The target is a ribosomal protein of the L7Ae/L30e/S12e/Gadd45 family from Oscillospiraceae, or possibly one domain of it: MANKLQGLLGFARRAGKLTFGTDAVLKDVAFGRALAVLLSTDASARTEKSVRRACEETKTPCLQTGLDKQRLGACIGRGDTAVAAITDASFAKRVIELCETAQQEDDGKYDHEISRT

The starting binder is an antibody Fv, with heavy and light chains each numbered sequentially: VH: DVQLQESGPSLVKPSQTLSLTCSVTGDSITSLAWSWIRKFPGNRLEYMGYVFFDGSADYNPSLKSRISITRDTSKNQYYLDLNSVTTEDTATYYCANAALLYWGQGTLVTVSA VL: DIVLTQSPATLSVTPGNSVSLSCRASQSIGDRLHWYQQKSHESPRLLIKAATERASGIPSRFSGSGSGTDFTLSINSVETEDFGMYFCQQSETSLLTFGGGTKLEIK

Predicted structure:
């Protein structure tokens, strides 16, 4: 789960295909360079609202990583990081798949694992 | 959703300033970056520049000394001013968001004596 | 600046046939190449983003390929509604640039 995502984000960073920080990510979203945007679990409400609105208007996937700022930063070799963006289609496709698979498992796991009678 | 509409003169004389307005509806212009593009006779497109959500702007170096892109957030409008025009500035002018997903309908501006 | 060179400048085709349009970048831009269609008296419409991804609502007869410096827009079985101008556009830099366009016209 998180290990695959964290490893992939580290590779994207080293390949020069990841931007980080709110202002830099918003620029990449605004100019169509961001192909997937990644939110930490503890981004401020203002940051999350601004990023999600920009992504909606540009039809850019906006994904909750399940990582807090410390962990998101660590996997890309940085300090606390609230938001990042993938700027390469191959990396973005893979990151989206990982985030969607994790979300589907969470959504379905509760319903399937609970016996009602 | 977001809609953009250009307005301004269709005819400008050489040496004058071309001034256009883009009216944006369906979103606040403080939420993204907004740009001007023009299409010359012969179908060549040129990105002229943009204004960012913090009010800063950046311009095509070929236009740098003549261009200004500004905004009025209270009217939800942004503007193009192009100084010292010549007949080579005759083009259809478009406003668009910076990602070029939403475009205005375009307005033809002719520069002629 | 990143220069985008489109070829051919004009492409004449009989409806039902397939065509390919070329865009070449002066330097590597990864997959940050986008394709637009513009019909007479209309604004440009996004067809393909990030070299290969069809935009919402675009028919499957349109496809994009390529990366780095060489990019192709393919149209399988051209329909009469497809005639018009096609532009490529790069987003590697914030100062965006466009190719010179390919006019797709009826043969």
């Amino acid at each position: 789960m998180a290990n695959k995502l964290q490893g992939l984000l580290g590779f994207a960073r080293r390949a020069g295909k990841l931007t980080f920080g709110t202002d830099a990510v918003l620029k990449d979203v605004a100019f169509g360079r961001a192909l997937a945007v990644l939110l930490s679990t503890d981004a401020s409400a203002r940051t999350e609202k601004s990023v999600r609105r920009a992504c909606e208007e540009t039809k850019t996937p906006c994904l909750q990583t399940g990582l807090d700022k410390q962990r998101l930063g660590a996997c890309i070799g940085r300090g606390d990081t609230a938001v990042a963006a993938i700027t390469d289609a191959s990396f973005a496709k893979r990151v989206i798949e990982l985030c969607e698979t994790a979300q589907q498992e969470d959504d379905g796991k509760y319903d399937h694992e609970i016996s009602r009678t | 959703d977001v809609q953009l509409q250009e307005s301004g003169p269709s005819l400008v004389k050489p040496s004058q300033t071309l001034s256009l307005t883009c009216s944006v509806t369906g979103d606040s212009i403080t939420s993204l970056a907004w740009s001007w593009i023009r299409k010359f006779p012969g179908n060549r497109l040129e990105y002229m520049g943009y204004v960012f959500f913090d009010g800063s702007a950046d311009y095509n170096p070929s236009l740098k000394s003549r261009i200004s892109i500004t905004r009025d957030t209270s009217k939800n409008q942004y503007y193009l001013d192009l100084n010292s025009v010549t007949t080579e500035d005759t083009a259809t002018y478009y406003c668009a968001n910076a990602a070029l997903l939403y475009w205005g309908q375009g307005t033809l501006v002719t520069v002629s004596a | 600046d990143i220069v985008l060179t489109q070829s051919p400048a004009t492409l004449s085709v009989t409806p039902g046939n397939s065509v390919s349009l070329s865009c070449r970048a002066s330097q590597s831009i990864g997959d940050r190449l986008h394709w637009y269609q513009q019909k007479s008296h209309e604004s440009p419409r996004l067809l393909i983003k990030a070299a290969t991804e069809r935009a919402s609502g675009i028919p499957s007869r349109f496809s994009g390929s390529g990366s780095g410096t060489d990019f192709t827009l393919s149209i399988n079985s051209v329909e009469t509604e497809d005639f018009g101008m096609y532009f490529c556009q790069q987003s590697e830099t914030s100062l965006l640039t466009f190719g010179g366009g390919t006019k797709l016209e009826i043969k």

The site on the target includes two helical stretches, one bearing L26, K27, A30 and F31, the other R53, A54, E57 and T58. The heavy chain faces these, while the light chain reaches F31, R33, L35 and the region around D88. All structures and binding effects here are computed, not measured.

The first design combines heavy S31M, heavy N97T and light S94A. Heavy S31 lies against target R53 and hydrogen-bonds to E57, heavy N97 grazes target T58, and light S94 touches target F31 and hydrogen-bonds to R33. The result is a poorer predicted binder, with no reliable docking position. Losing both serine hydroxyls may be the cause, though the three substitutions cannot be separated.

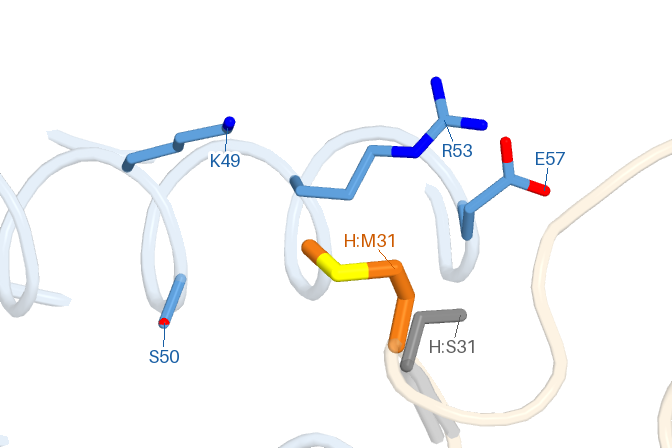
Heavy S31M near target R53 and E57, with the old side chain gray, the new one orange and target residues blue. In every panel, a dashed line is a polar contact in that particular model; the text counts only contacts that most of the models share.

Next come heavy F53Y and light E53I, both in CDR2 loops. The phenylalanine rests on target L26, while the glutamate has no lasting contact. The predicted effect is positive, and this becomes the running best. The tyrosine keeps L26 and adds a hydrogen bond to target D23, and the isoleucine brushes target L35 and A89. Either the added hydroxyl or the loss of a charge beside nonpolar residues could be responsible.

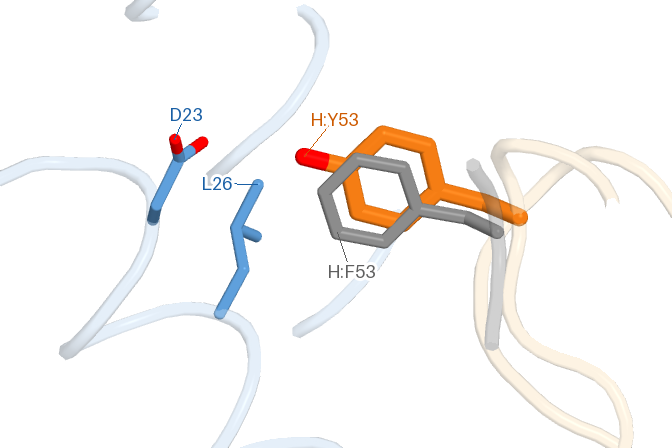
Heavy F53Y with target D23 and L26.

Heavy L32P and heavy Y50H replace a leucine nestled among target L26, V29, A30 and A54, and a tyrosine lying on target F31. The pair is predicted to diminish binding sharply, leaving no trustworthy model of the complex. Proline may distort CDR-H1, and histidine may be a weaker partner for F31.

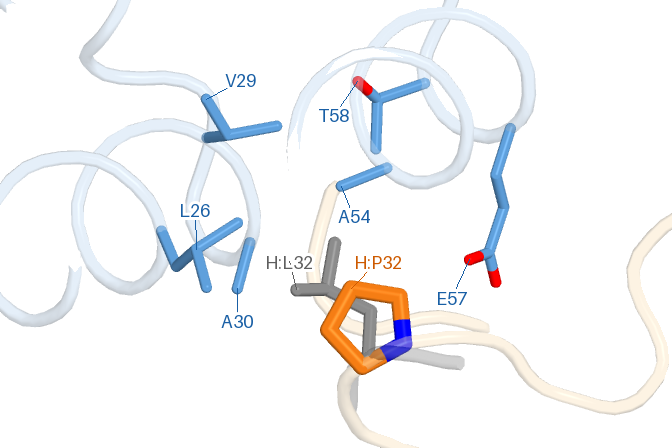
Heavy L32P, overlaid on the earlier design's pose, with target L26, V29, A30 and A54.

Another design brings together heavy F52R, light D31E and light K49T. Heavy F52 leans on target K27. Light D31 hydrogen-bonds to the backbone of target A89, near the like-charged D88, and framework residue light K49 skims the surface around target L35 and K59. This is a far poorer predicted binder and cannot be placed with confidence. Repulsion between the new arginine and K27 is one plausible contributor.

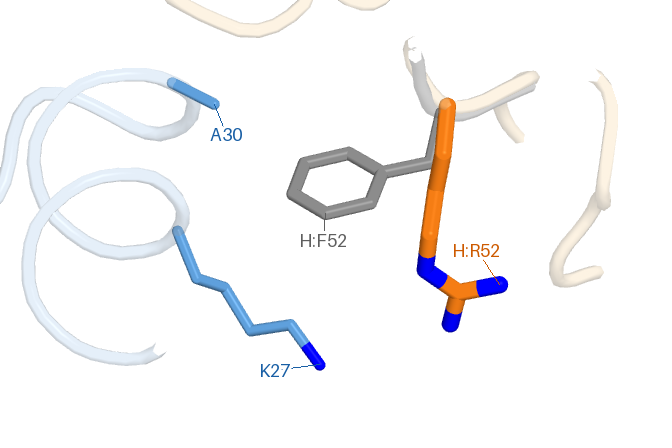
Heavy F52R, overlaid on the earlier design's pose, with target K27 and A30.

Heavy L32V, on its own, shortens the leucine that touches target L26, V29, A30 and A54. Its predicted effect is negative. Valine keeps A54 and meets target E57, but no longer reaches the first helix. The lost packing may matter, as may valine's branching close to the loop backbone.

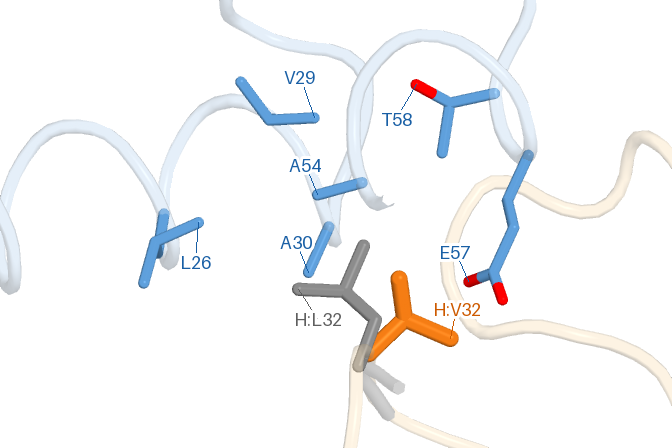
Heavy L32V among target L26, V29, A30, A54 and E57.

Heavy Y102N is then combined with light K49L and light S91W. The tyrosine lies against target E57 and hydrogen-bonds to its backbone, the lysine makes only glancing contacts, and the serine forms a backbone hydrogen bond with target R33. Predicted binding falls steeply, and no convincing arrangement emerges. The tyrosine may be missed, or tryptophan may be too bulky for its place.

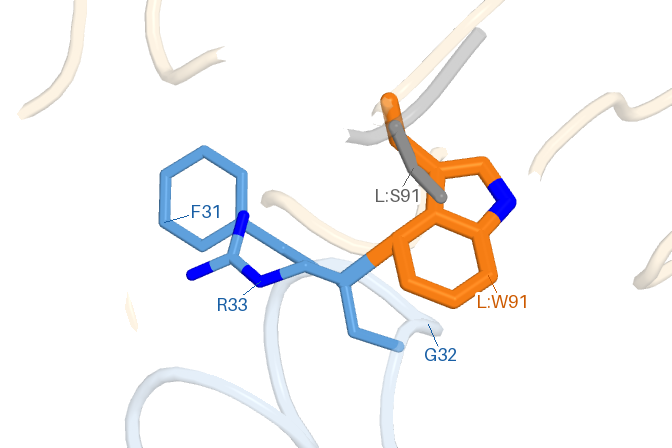
Light S91W with target F31, G32 and R33.

The next substitutions are heavy D27N, heavy A98V and light I53R. Heavy D27 forms a salt bridge with target R53 but also sits near the acidic E57. Heavy A98 touches target A30 and F31, and light I53 brushes target L35 and A89. Predicted binding is essentially unchanged, so the running best stands. Asparagine trades the salt bridge for a hydrogen bond to E57, valine keeps alanine's partners, and arginine just reaches L35. Losing an attraction and a repulsion together may roughly cancel.

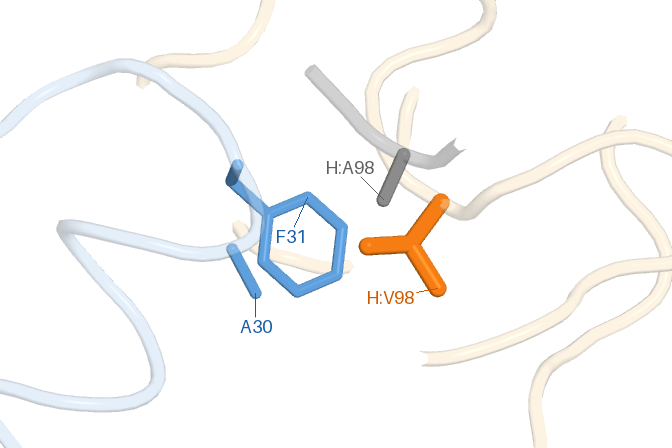
Heavy A98V with target A30 and F31.

Heavy Y50T and light R32L change residues that lie against target F31 and R33, respectively. The predicted effect is neutral, and neither is kept. Both replacements retain those partners, and heavy F52 now also touches F31. That neighboring ring may be compensating for the lost tyrosine.

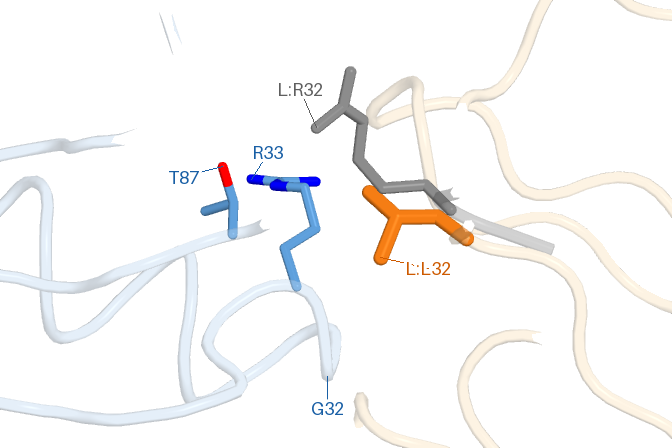
Light R32L with target G32, R33 and T87.

Heavy W34N and heavy L101A remove a tryptophan touching target E57 and a leucine touching target T58 and K59. Again, predicted binding hardly moves, and the design is set aside. Neither new residue holds a contact, but hydrogen bonds appear from heavy S31 to target R53 and from heavy N97 to target E57. These may offset the lost packing.

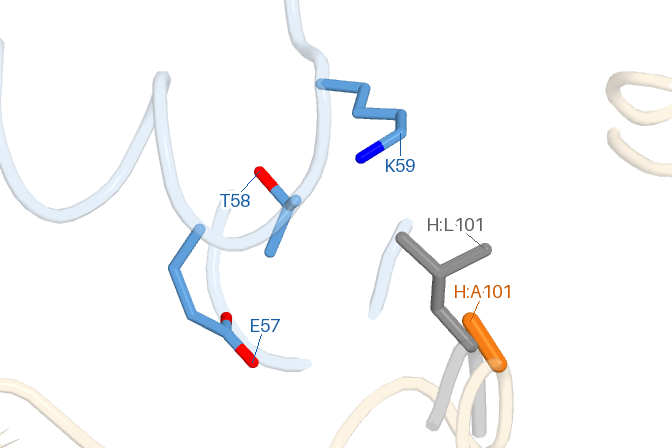
Heavy L101A with target E57, T58 and K59.

Heavy Y102D alone replaces the CDR-H3 tyrosine that rests on target E57 and bonds to its backbone. It is predicted to diminish binding. The aspartate makes no stable contact, and heavy W34 also slips off E57. A short side chain probably cannot cover this spot, and a negative one may also be repelled by the glutamate.

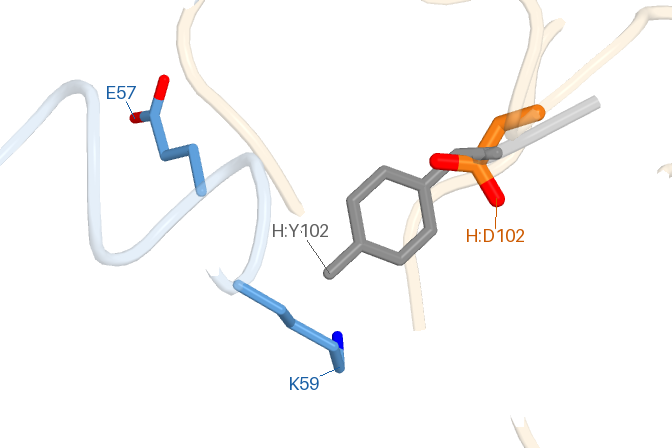
Heavy Y102D with target E57 and K59.

Heavy A99L is paired with light R32T. The alanine makes a backbone-to-backbone hydrogen bond with target A30, and the arginine lies along target R33. Together they give a poorer predicted binder. Leucine preserves the bond and adds contact with target F31 and T58, but heavy L101 loses T58, and the threonine scarcely reaches R33. Crowding in CDR-H3 or the thinner light-chain contact could explain the decline.

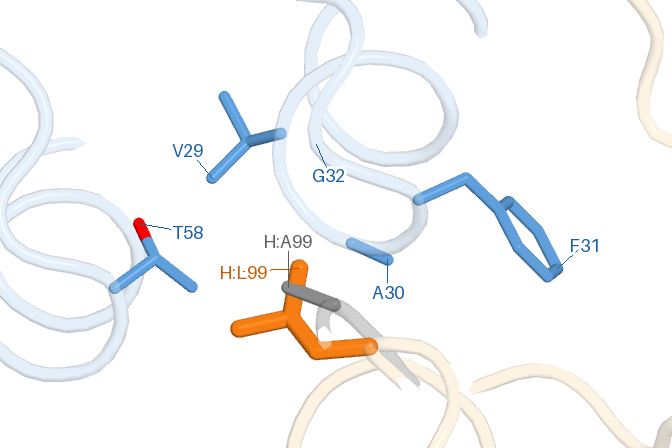
Heavy A99L with target A30, F31 and T58.

Light R32H changes only that CDR-L1 arginine beside target R33. It is predicted to boost binding and becomes the running best. Histidine stays against R33 and adds a hydrogen bond to the backbone of target T87. The bond probably helps, and a mostly neutral ring may also sit more comfortably beside an arginine.

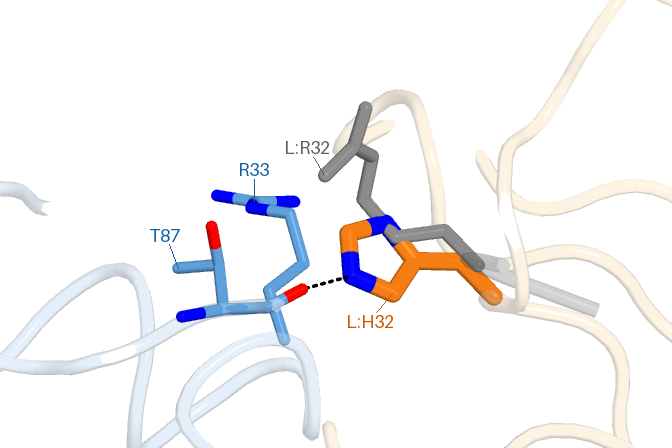
Light R32H with target R33 and T87.

Light H32T then swaps out this histidine, with its contacts to target R33 and T87. The predicted effect is negative. Threonine keeps no steady hold on the target, suggesting that this position needs enough length to reach R33, as arginine, leucine and histidine all do.

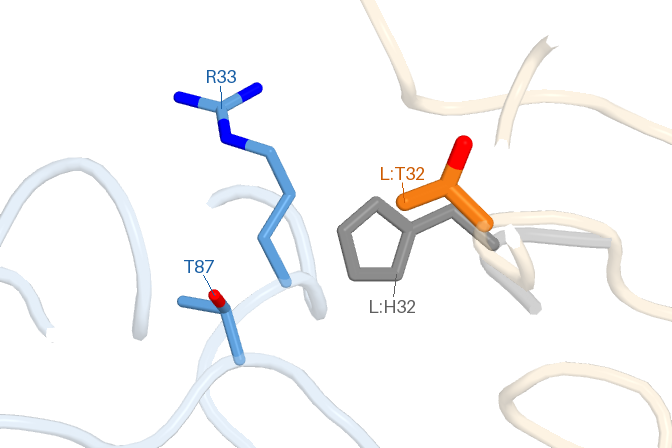
Light H32T with target R33 and T87.

With histidine retained, the next design adds heavy A98S and light D31T. The alanine touches target A30 and F31, while the aspartate bonds to the backbone of target A89 close to D88. This is a better predicted binder and the new running best. Serine keeps A30, and threonine only skims target T87, D88 and A89. The backbone of target E57 now takes a hydrogen bond from heavy N97 instead of heavy Y102. Relief of repulsion with D88 is a reasonable explanation, although the serine may contribute.

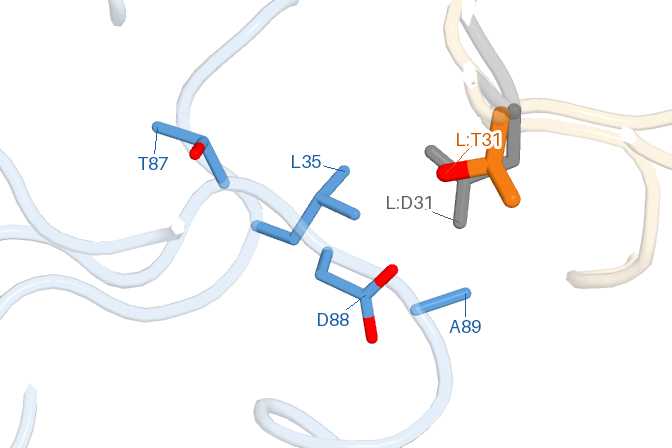
Light D31T with target T87, D88 and A89.

Heavy L32A, heavy F52D and light S94N follow. The leucine touches target L26, A30 and A54, the phenylalanine touches target K27 and F31, and the serine rests on F31 while hydrogen-bonding to target R33. The combination is predicted to boost binding and takes over as the running best. Aspartate forms a salt bridge with K27, asparagine keeps both of serine's interactions, and alanine contacts target E57. Heavy Y53 gains contact with A30 and a bond to the L26 backbone. The salt bridge may drive the gain, and alanine may leave the tyrosine more room. Either way, heavy position 32 apparently need not be large, despite the valine result.

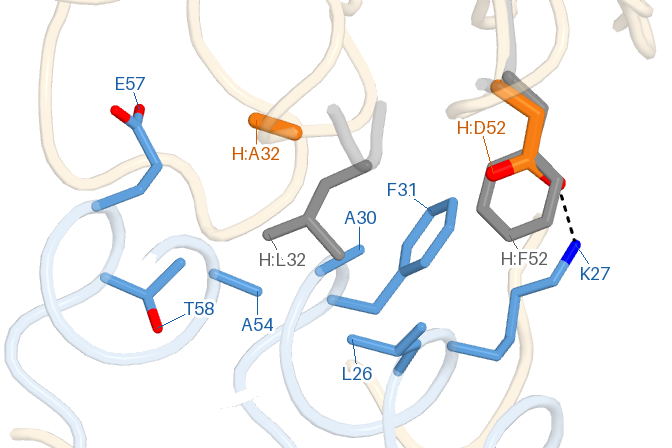
Heavy L32A and F52D with target L26, K27, A30, F31, A54 and E57.

Heavy S28W, Y50I and A99W are tried together. The serine grazes target R53, the tyrosine hydrogen-bonds to target K27 and lies on F31, and the alanine touches target T58 while bonding to the A30 backbone. The predicted effect is strongly negative, with no dependable model of the complex. Tryptophan may overfill position 99, and isoleucine cannot make the bond to K27, but neither explanation is tested alone.

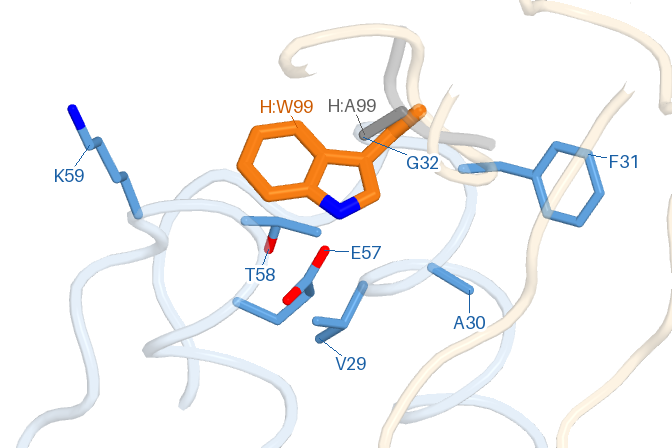
Heavy A99W, overlaid on the earlier design's pose, with target A30, F31 and T58.

The best design overall therefore carries heavy L32A, F52D, F53Y and A98S, with light D31T, R32H, E53I and S94N. It is a far better predicted binder than the start, with a confidently modelled interface: VH: DVQLQESGPSLVKPSQTLSLTCSVTGDSITSAAWSWIRKFPGNRLEYMGYVDYDGSADYNPSLKSRISITRDTSKNQYYLDLNSVTTEDTATYYCANSALLYWGQGTLVTVSA VL: DIVLTQSPATLSVTPGNSVSLSCRASQSIGTHLHWYQQKSHESPRLLIKAATIRASGIPSRFSGSGSGTDFTLSINSVETEDFGMYFCQQSETNLLTFGGGTKLEIK

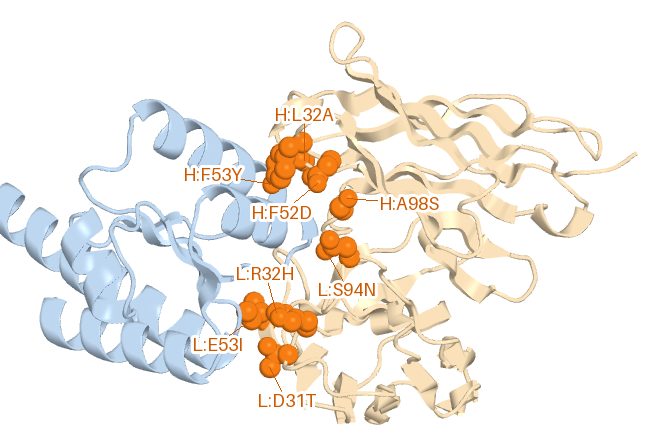
The final complex, with the target pale blue, the binder pale orange and side chains that differ from the start as orange spheres.

For this target, the predictions favor nonpolar contact around F31 and L35, with well-matched polar partners nearby. In the heavy chain, that means aspartate at 52 facing target K27, tyrosine at 53 against target L26, A30 and A54, and tyrosine retained at 102. A small residue at heavy 99 suits the backbone bond to target A30. In the light chain, they favor histidine at 32 against target R33 and T87, an uncharged residue at 31 near target D88, isoleucine at 53 over target L35, and serine or asparagine at 94 to bond with R33.

The clearest things to avoid, each predicted to hurt on its own, are valine at heavy 32, aspartate at heavy 102 and threonine at light 32. Proline at heavy 32, arginine at heavy 52 and bulky residues at heavy 99 or light 91 also look unfavorable, though they appear only alongside other substitutions.